# Fitting a helical minibinder to a Cupriavidus BON domain

The site on this target, a BON domain-containing protein from Cupriavidus, posed a mixed chemical problem. An acidic helix lay beside β-strands that exposed aliphatic side chains among threonines and polar backbone groups. The 85-residue minibinder had to cover the nonpolar patches without leaving charges or hydrogen-bonding groups buried and unpaired.

Target sequence: MMQTEIQASTWTSPDEEDELLRERIGTCIAEACGGDMPDGVAVHVVDRQVTITGRVEDSDLSRRIAQAAATPPGILGVTNLLVTRVPSQAQGS

Starting binder: SRIRRRRILREIVKLIKQAKPLFEKYGGLINETKVNPDDPTPAGKTYRFWEMVRKTAEALEKSPDEGEKALRELREFARKNLGKN

The two are predicted to dock like this:
């Protein structure tokens, strides 16, 4: 019988893991978007499933946010529900 | 409570999964704001559904009671308008 006195438990419950993932996802999105989370974007995590809601300027930003949200390890899926206001500009350069 | 909040969120995600094929079909039109949300068409109903999903998530952030009320409306909308039972 191992009766080891562990001073502190570091176990994280599934609920706490989802909250940590949510915080980490928010950081990844902010970094992908120039340092700040875009206004009106919300991230929800349950059972390692990520749902992103809100409104962004265009589809390129929406894709960038969804890709950034998948960056942390341990995510089992991302559902992108972002709505865009304007179509992508078709301008060759 | 957190337990109640998480149960409500799981229900929202379940509805999202059921409606994901509609988002894949009509999402481009919705993303380009070419859909009138008042249209009785499948694209219009899909737009309203996704607006209600967003609003339900926002309501849940305020409280489990508000989240559950909004979820009830979302579920009923999906049943009546999107053929989900």
């Amino acid at each position: 019988m191992m009766q080891t006195e562990i001073q502190a438990s570091t176990w994280t419950s599934p609920d706490e893991e989802d909250e940590l993932l949510r915080e980490r996802i928010g950081t990844c999105i902010a970094e992908a978007c120039g340092g700040d989370m875009p206004d009106g974007v919300a991230v929800h995590v349950v059972d390692r499933q990520v749902t992103i809601t809100g409104r962004v300027e265009d589809s390129d930003l929406s894709r960038r946010i969804a890709q950034a949200a998948a960056t942390p390890p341990g995510i089992l899926g991302v559902t992108n529900l972002l709505v865009t206001r304007v179509p992508s500009q078709a301008q060759g350069s | 409570s957190r337990i109640r909040r998480r149960r409500i969120l799981r229900e929202i995600v379940k509805l999202i999964k059921q409606a994901k094929p509609l988002f894949e079909k009509y999402g481009g039109l919705i993303n380009e704001t070419k859909v009138n949300p008042d249209d009785p068409t499948p694209a219009g109903k899909t737009y309203r559904f996704w607006e209600m999903v967003r609003k339900t998530a926002e309501a849940l952030e305020k409280s489990p009671d508000e989240g559950e009320k909004a979820l009830r409306e979302l579920r009923e909308f999906a049943r009546k308008n999107l053929g989900k039972n």

At the start, the binder's first helix placed Arg6 and Arg10 near target aspartates, Leu9 against target His44 and Val46, and Ile16 against target Thr79 and Leu81. Trp50 and Val53 of its second helix also met Leu81. All structures and binding outcomes here were computed predictions, not measurements. Each step mutated the baseline, the best design up to that point, and was compared with it.

## 1. Ile16Val

The predicted effect of Ile16Val was neutral, and the baseline stood. Despite losing a methyl group, this first-helix residue still reached target Thr79 and Leu81.

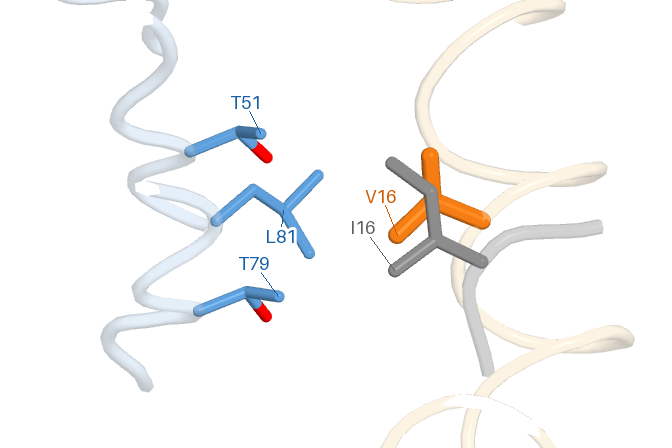
Ile16Val, with the old side chain in gray, the new one in orange, and target Thr51, Thr79 and Leu81 in blue. The close-ups each come from a single predicted structure, whose polar contacts are dashed; some don't hold up in repeat predictions, and the text doesn't count them.

## 2. Phe23Val

Phe23Val was expected to help and was carried forward. Neither side chain at this first-helix position consistently touched the target, so the contacts did not explain the gain.

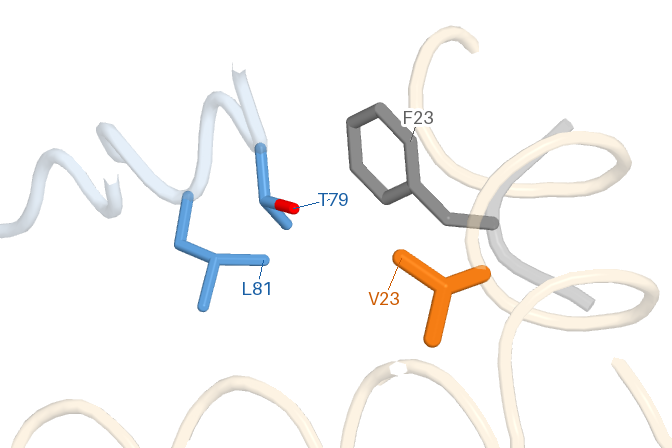
Phe23Val near target Thr79 and Leu81, with the old binder superimposed on the new pose.

## 3. Thr33Gly/Trp50Lys

Thr33Gly/Trp50Lys had a large positive predicted effect and became the baseline. In a binder loop, Gly33 gave up only a marginal contact with target Gln91. In the second helix, Lys50 kept tryptophan's contact with target Leu81, added Val83 and hydrogen-bonded to the Leu82 backbone. Lysine plausibly suited this surface because its methylenes can cover nonpolar groups while its amine reaches a carbonyl.

Binder Arg2, Val23 and Ile30 also gained contacts with target Asp15, Leu81 and Val83, respectively, while binder Leu9 left target His44. Neither mutation was tested alone, so the credit belonged to the pair.

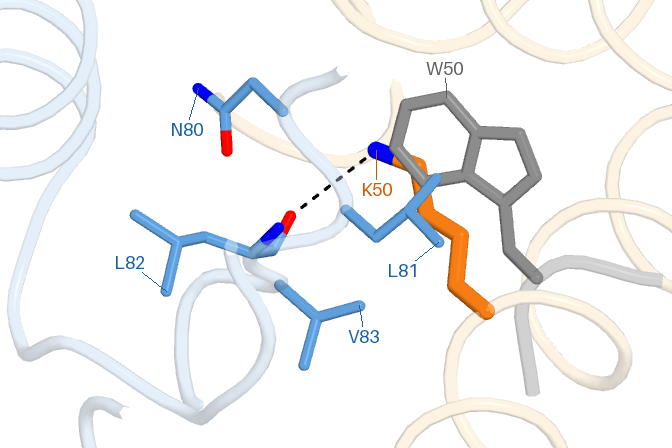
Trp50Lys with target Asn80, Leu81, Leu82 and Val83.

## 4. Arg2Phe

For Arg2Phe the predicted effect was positive, and the mutation was kept. At the start of the first helix, a salt bridge to target Asp15 gave way to a ring lying against Asp15, Glu16 and Glu19. Binder Arg6 exchanged its bridge to target Asp47 for one to Glu19 and a hydrogen bond to the Val45 backbone. The ring may have helped seat this end of the binder on the acidic helix.

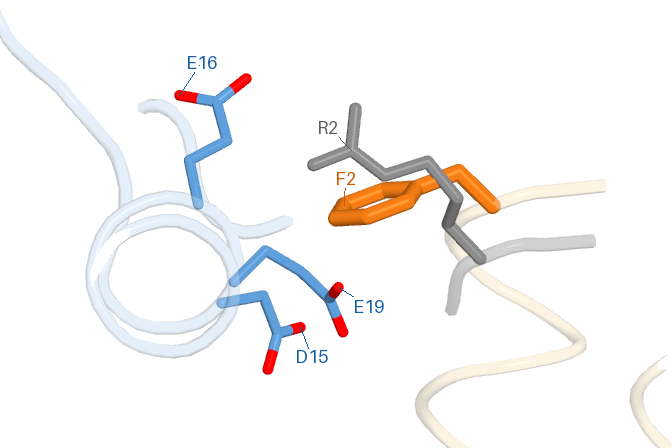
Arg2Phe with target Asp15, Glu16 and Glu19.

## 5. Arg10Pro/Ile30Val/Arg54His

Arg10Pro/Ile30Val/Arg54His was expected to hurt badly and was dropped. Binder Pro10 lost arginine's salt bridge to target Asp15 and its contact with Val46. Proline, lacking a backbone NH, may also have distorted the first helix. Binder Val30 still met target Val83, and His54 in the second helix added hydrogen bonds to target Thr53 and Gly54. Proline was the likeliest cause, though it was not isolated.

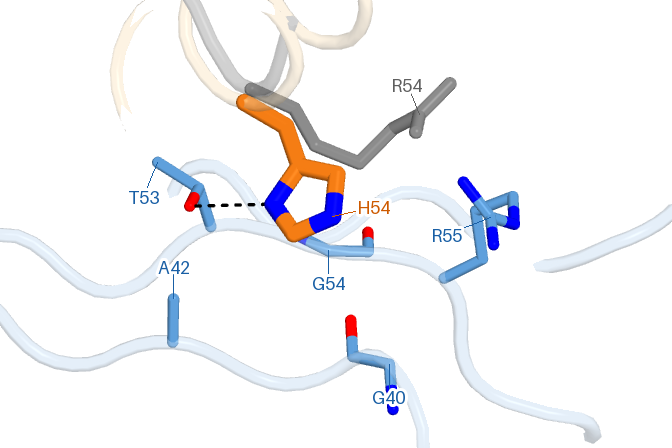
Arg54His with target residues including Thr53, Gly54 and Arg55.

## 6. Arg6His/Asn31Leu/Arg54Lys

The predicted effect of Arg6His/Asn31Leu/Arg54Lys was strongly negative, leaving the baseline unchanged. Binder His6, shorter and mostly uncharged, lost the salt bridges to target Asp15, Asp18 and Glu19 and the bond to Val45. Binder Leu31 traded hydrogen bonds with target Ser62 and Thr84 for nonpolar contact nearby, while Lys54 kept arginine's contacts. Binder Phe2 also left the acidic helix. Lost polar pairing probably mattered, but the blame could not be divided.

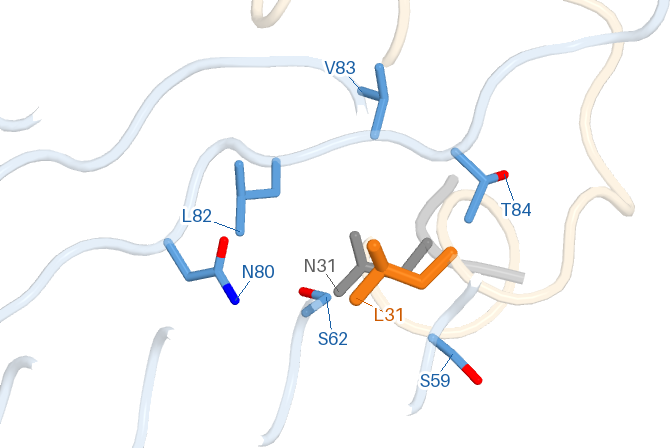
Asn31Leu with target residues including Ser59, Ser62, Leu82, Val83 and Thr84.

## 7. Lys17Leu

Lys17Leu made no appreciable predicted difference and was not adopted. This first-helix lysine had no lasting target contact, and leucine only grazed target Gln49 and Thr79. Binder Lys20 reached target Thr79, while binder Arg54 left target Thr53.

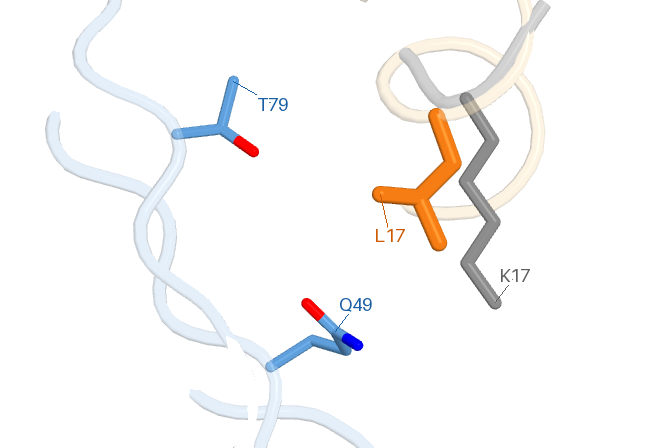
Lys17Leu with target Gln49 and Thr79.

## 8. Leu9Met/Glu51Gln/Arg54Gln

Leu9Met/Glu51Gln/Arg54Gln was expected to hurt greatly and was set aside. Binder Met9 covered target His44 and Val46 as leucine had. In the second helix, neutral Gln51 lost the salt bridge to target Arg55, while Gln54 touched target Thr53 and bonded to the Gly54 backbone. Binder Phe2 lost its contacts too. The broken salt bridge was a plausible contributor, but was never tested separately.

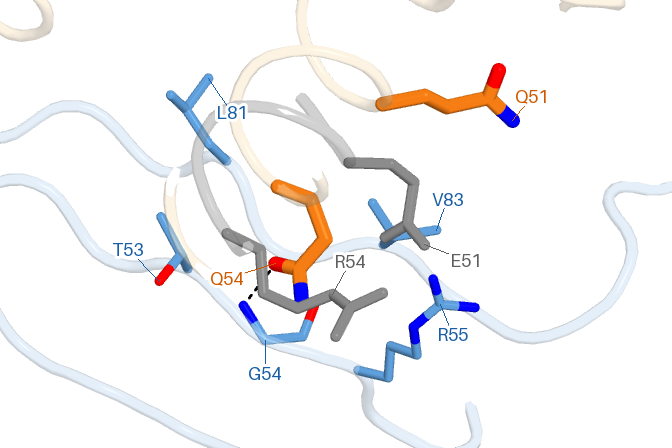
Arg54Gln and Glu51Gln with target Thr53, Gly54, Arg55, Leu81 and Val83.

## 9. Phe2Arg/Lys17Leu

Phe2Arg/Lys17Leu had a negative predicted effect and was not kept. Binder Arg2 found no stable partner where the ring had covered the acidic helix, and Arg6 lost its bridge to target Glu19. Binder Leu17 met target Gln49, and Lys20 engaged target Val78 and Thr79. Given steps 4 and 7, removing phenylalanine was the more likely cause.

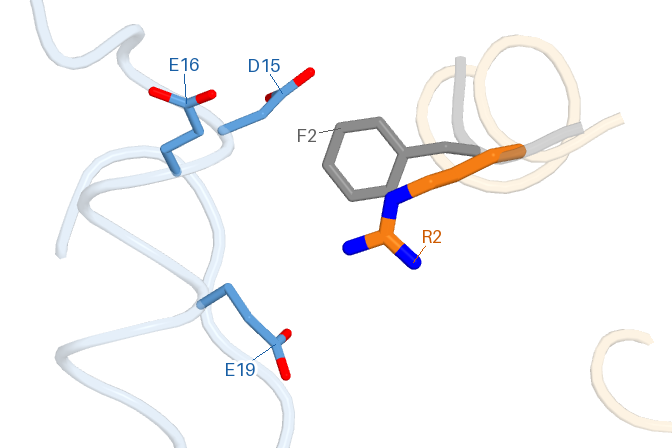
Phe2Arg with target Asp15, Glu16 and Glu19.

## 10. Arg54Glu

Arg54Glu was expected to hurt, so arginine stayed. Binder Arg54 had rested on target Thr53 and Gly54, near the similarly positive Arg55. Glutamate formed a salt bridge with Arg55 but lost Thr53, and binder Ile30 and Lys50 both left target Val83. Better charge matching apparently did not repay the lost surface contact.

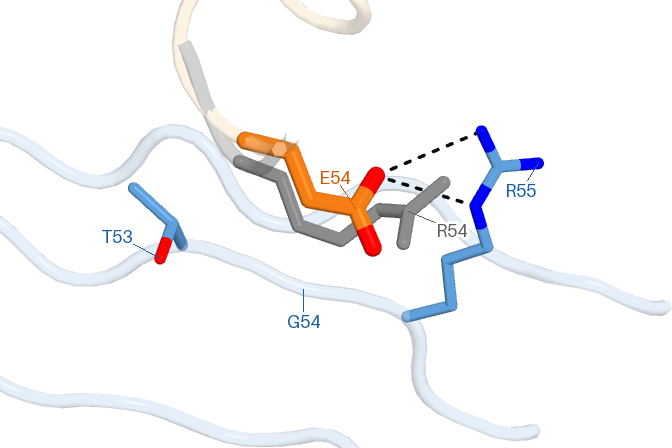
Arg54Glu with target Thr53, Gly54 and Arg55.

## 11. Arg6Lys

With Arg6Lys the predicted effect was negative, and the baseline held. Lysine kept the salt bridge to target Glu19 and the bond to the Val45 backbone, but no longer bridged to Asp15 or Asp18. Charge alone seemed insufficient here: arginine's broad guanidinium group can serve more partners at once than a single amine.

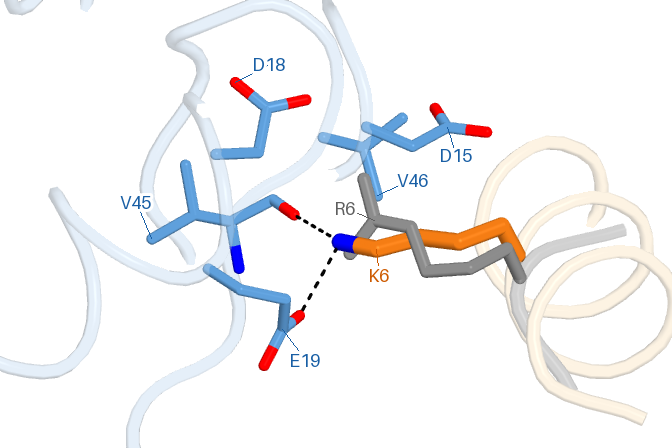
Arg6Lys with target Asp15, Asp18, Glu19, Val45 and Val46.

## 12. Tyr47Gln

Tyr47Gln was expected to hurt and was discarded. This second-helix tyrosine had leaned on target Val83, which glutamine scarcely reached. Binder Ile30 also lost Val83, and binder Arg54 lost target Thr53. A smaller, polar side chain probably covered the nonpolar patch less well.

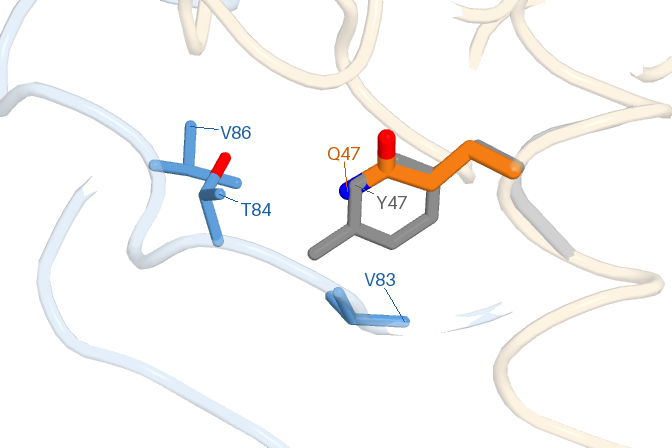
Tyr47Gln with target Val83, Thr84 and Val86.

## 13. Arg54Gln

On its own, Arg54Gln had a negative predicted effect and was not retained. Glutamine removed the positive charge near target Arg55 and kept Gly54, but lost Thr53. Binder Asn31 gained a hydrogen bond to the target Thr84 backbone, while Ile30 left target Val83. As with glutamate, reduced coverage seemed to outweigh any electrostatic relief.

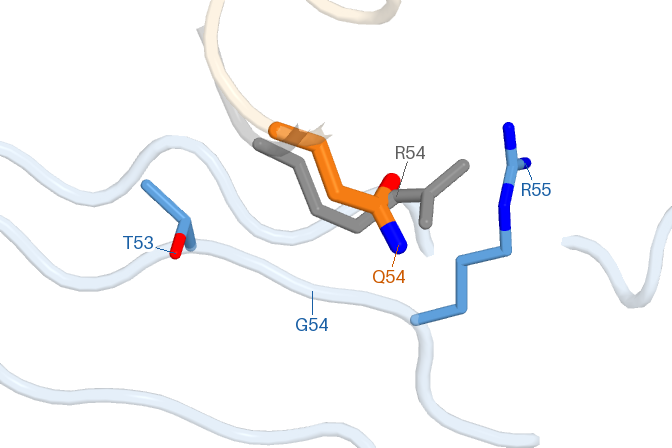
Arg54Gln with target Thr53, Gly54 and Arg55.

## 14. Ile16Leu

Ile16Leu was expected to hurt severely and was rejected. Isoleucine had touched target Thr51, Thr79 and Leu81, whereas leucine kept only Thr79. The binder moved on the target, with its Phe2 leaving target Glu16 and Glu19 and its Ile30 leaving target Val83. Because the two side chains are isomers, the result pointed to shape: leucine branches one carbon farther from the backbone.

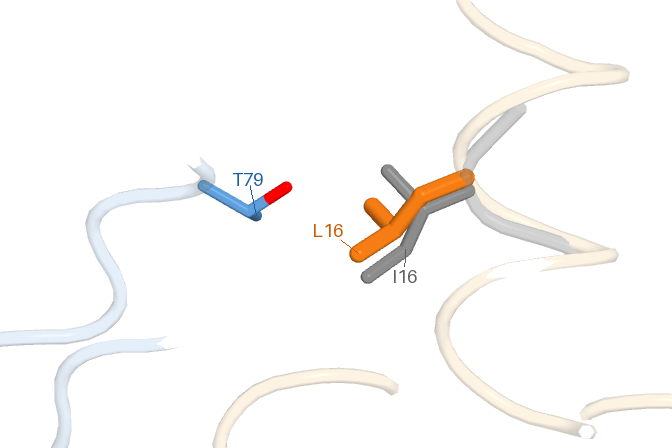
Ile16Leu near target Thr79, with the old binder superimposed on the new pose.

## 15. Ile16Val/Lys17Leu/Lys84Leu

The predicted effect of Ile16Val/Lys17Leu/Lys84Leu was positive, and all three mutations entered the baseline. Binder Val16 preserved the contacts with target Thr51, Thr79 and Leu81, and Leu17 added target Gln49. Binder Lys20 settled against target Thr79 and hydrogen-bonded to the Val78 backbone. Position 84, in a binder loop, had no regular target contact before or after.

The first two mutations had each been neutral alone, and the third was never isolated. The gain could have come from the combination or from an indirect effect of Leu84.

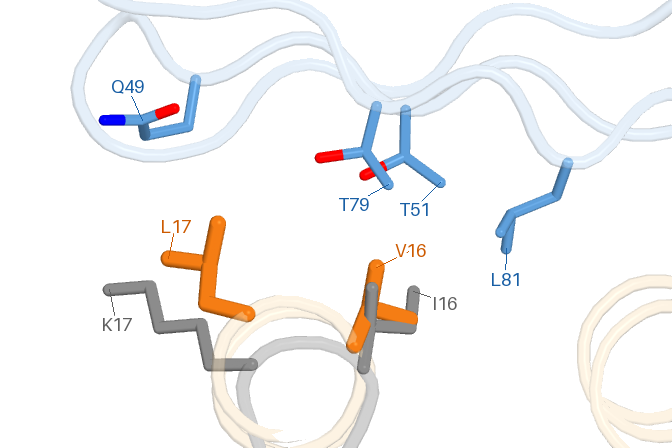
Ile16Val and Lys17Leu with target Gln49, Thr51, Thr79 and Leu81.

## 16. Arg54Trp

Arg54Trp was expected neither to help nor to hurt, and arginine remained. Tryptophan kept target Thr53 and Gly54 and spread onto Arg55 and Val83, although binder Ile30 lost Val83. Alongside steps 10 and 13, this suggested that size mattered more here than charge.

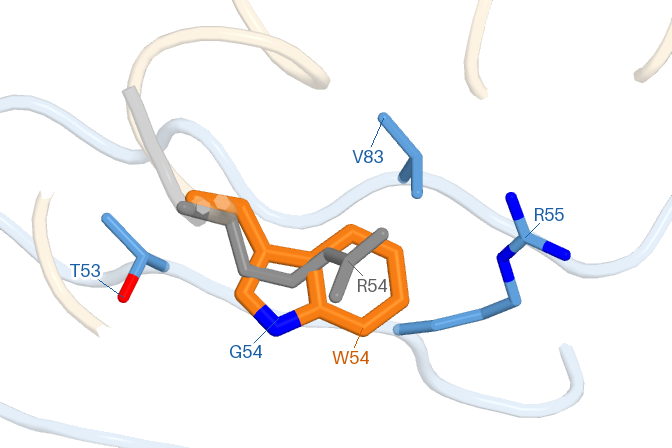
Arg54Trp with target Thr53, Gly54, Arg55 and Val83.

## 17. Arg10Lys/Val16Leu

Arg10Lys/Val16Leu had a strongly negative predicted effect and was dropped. Binder Lys10 reproduced arginine's contacts with target Asp15 and Val46. Binder Leu16 lost target Thr79, Lys20 lost target Val78 and Thr79, and Ile30 lost target Val83. Step 14 made leucine the main suspect, without excluding a cost from Lys10.

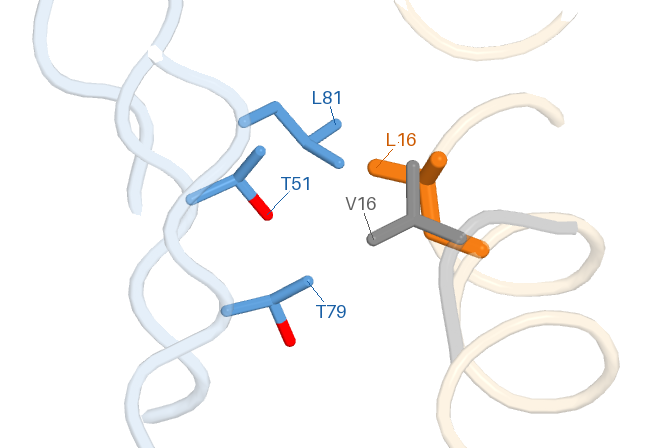
Val16Leu with target Thr51, Thr79 and Leu81.

## The best design

The design from step 15 was the best overall, with a large positive predicted effect relative to the start and a confidently modelled interface. It carried Arg2Phe/Ile16Val/Lys17Leu/Phe23Val/Thr33Gly/Trp50Lys/Lys84Leu.

Final binder: SFIRRRRILREIVKLVLQAKPLVEKYGGLINEGKVNPDDPTPAGKTYRFKEMVRKTAEALEKSPDEGEKALRELREFARKNLGLN

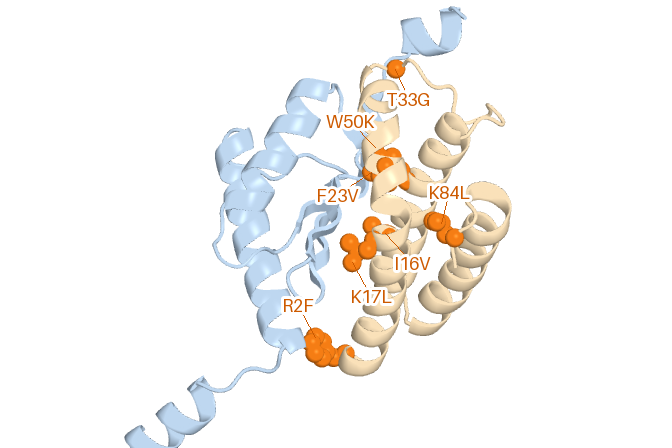
The final complex, with the target in pale blue, the binder in pale orange, and side chains that differ from the start as orange spheres.

## What this target wants from a binder

At the target's acidic helix, the predictions favored phenylalanine at binder position 2 and arginine at 6, where it could bridge target Asp15, Asp18 and Glu19 together. Binder Arg10 added another salt bridge and, with Leu9 and Val13, covered target Val46.

On the strands, they favored β-branched valine or isoleucine at binder position 16, against target Thr51, Thr79 and Leu81. The patch at target Leu81 and Val83 was covered by binder Val23, Ile30, Tyr47 and Val53, with valine preferred to phenylalanine at 23 and tyrosine to glutamine at 47. Position 54 did best with a large side chain, arginine or tryptophan, over target Thr53 and Gly54. The best design also bonded to the target backbone through Lys20 and Lys50, met target Thr84 through Asn31, and paired Glu51 with target Arg55, though none of these was tested alone.

The predictions argued most clearly against leucine at binder position 16, and also against lysine at 6 and glutamate or glutamine at 54. Proline at 10, histidine at 6, leucine at 31 and glutamine at 51 were suspect only from combined mutations. Overall, they favored keeping the target's surface closely covered over gaining a salt bridge at the cost of that coverage.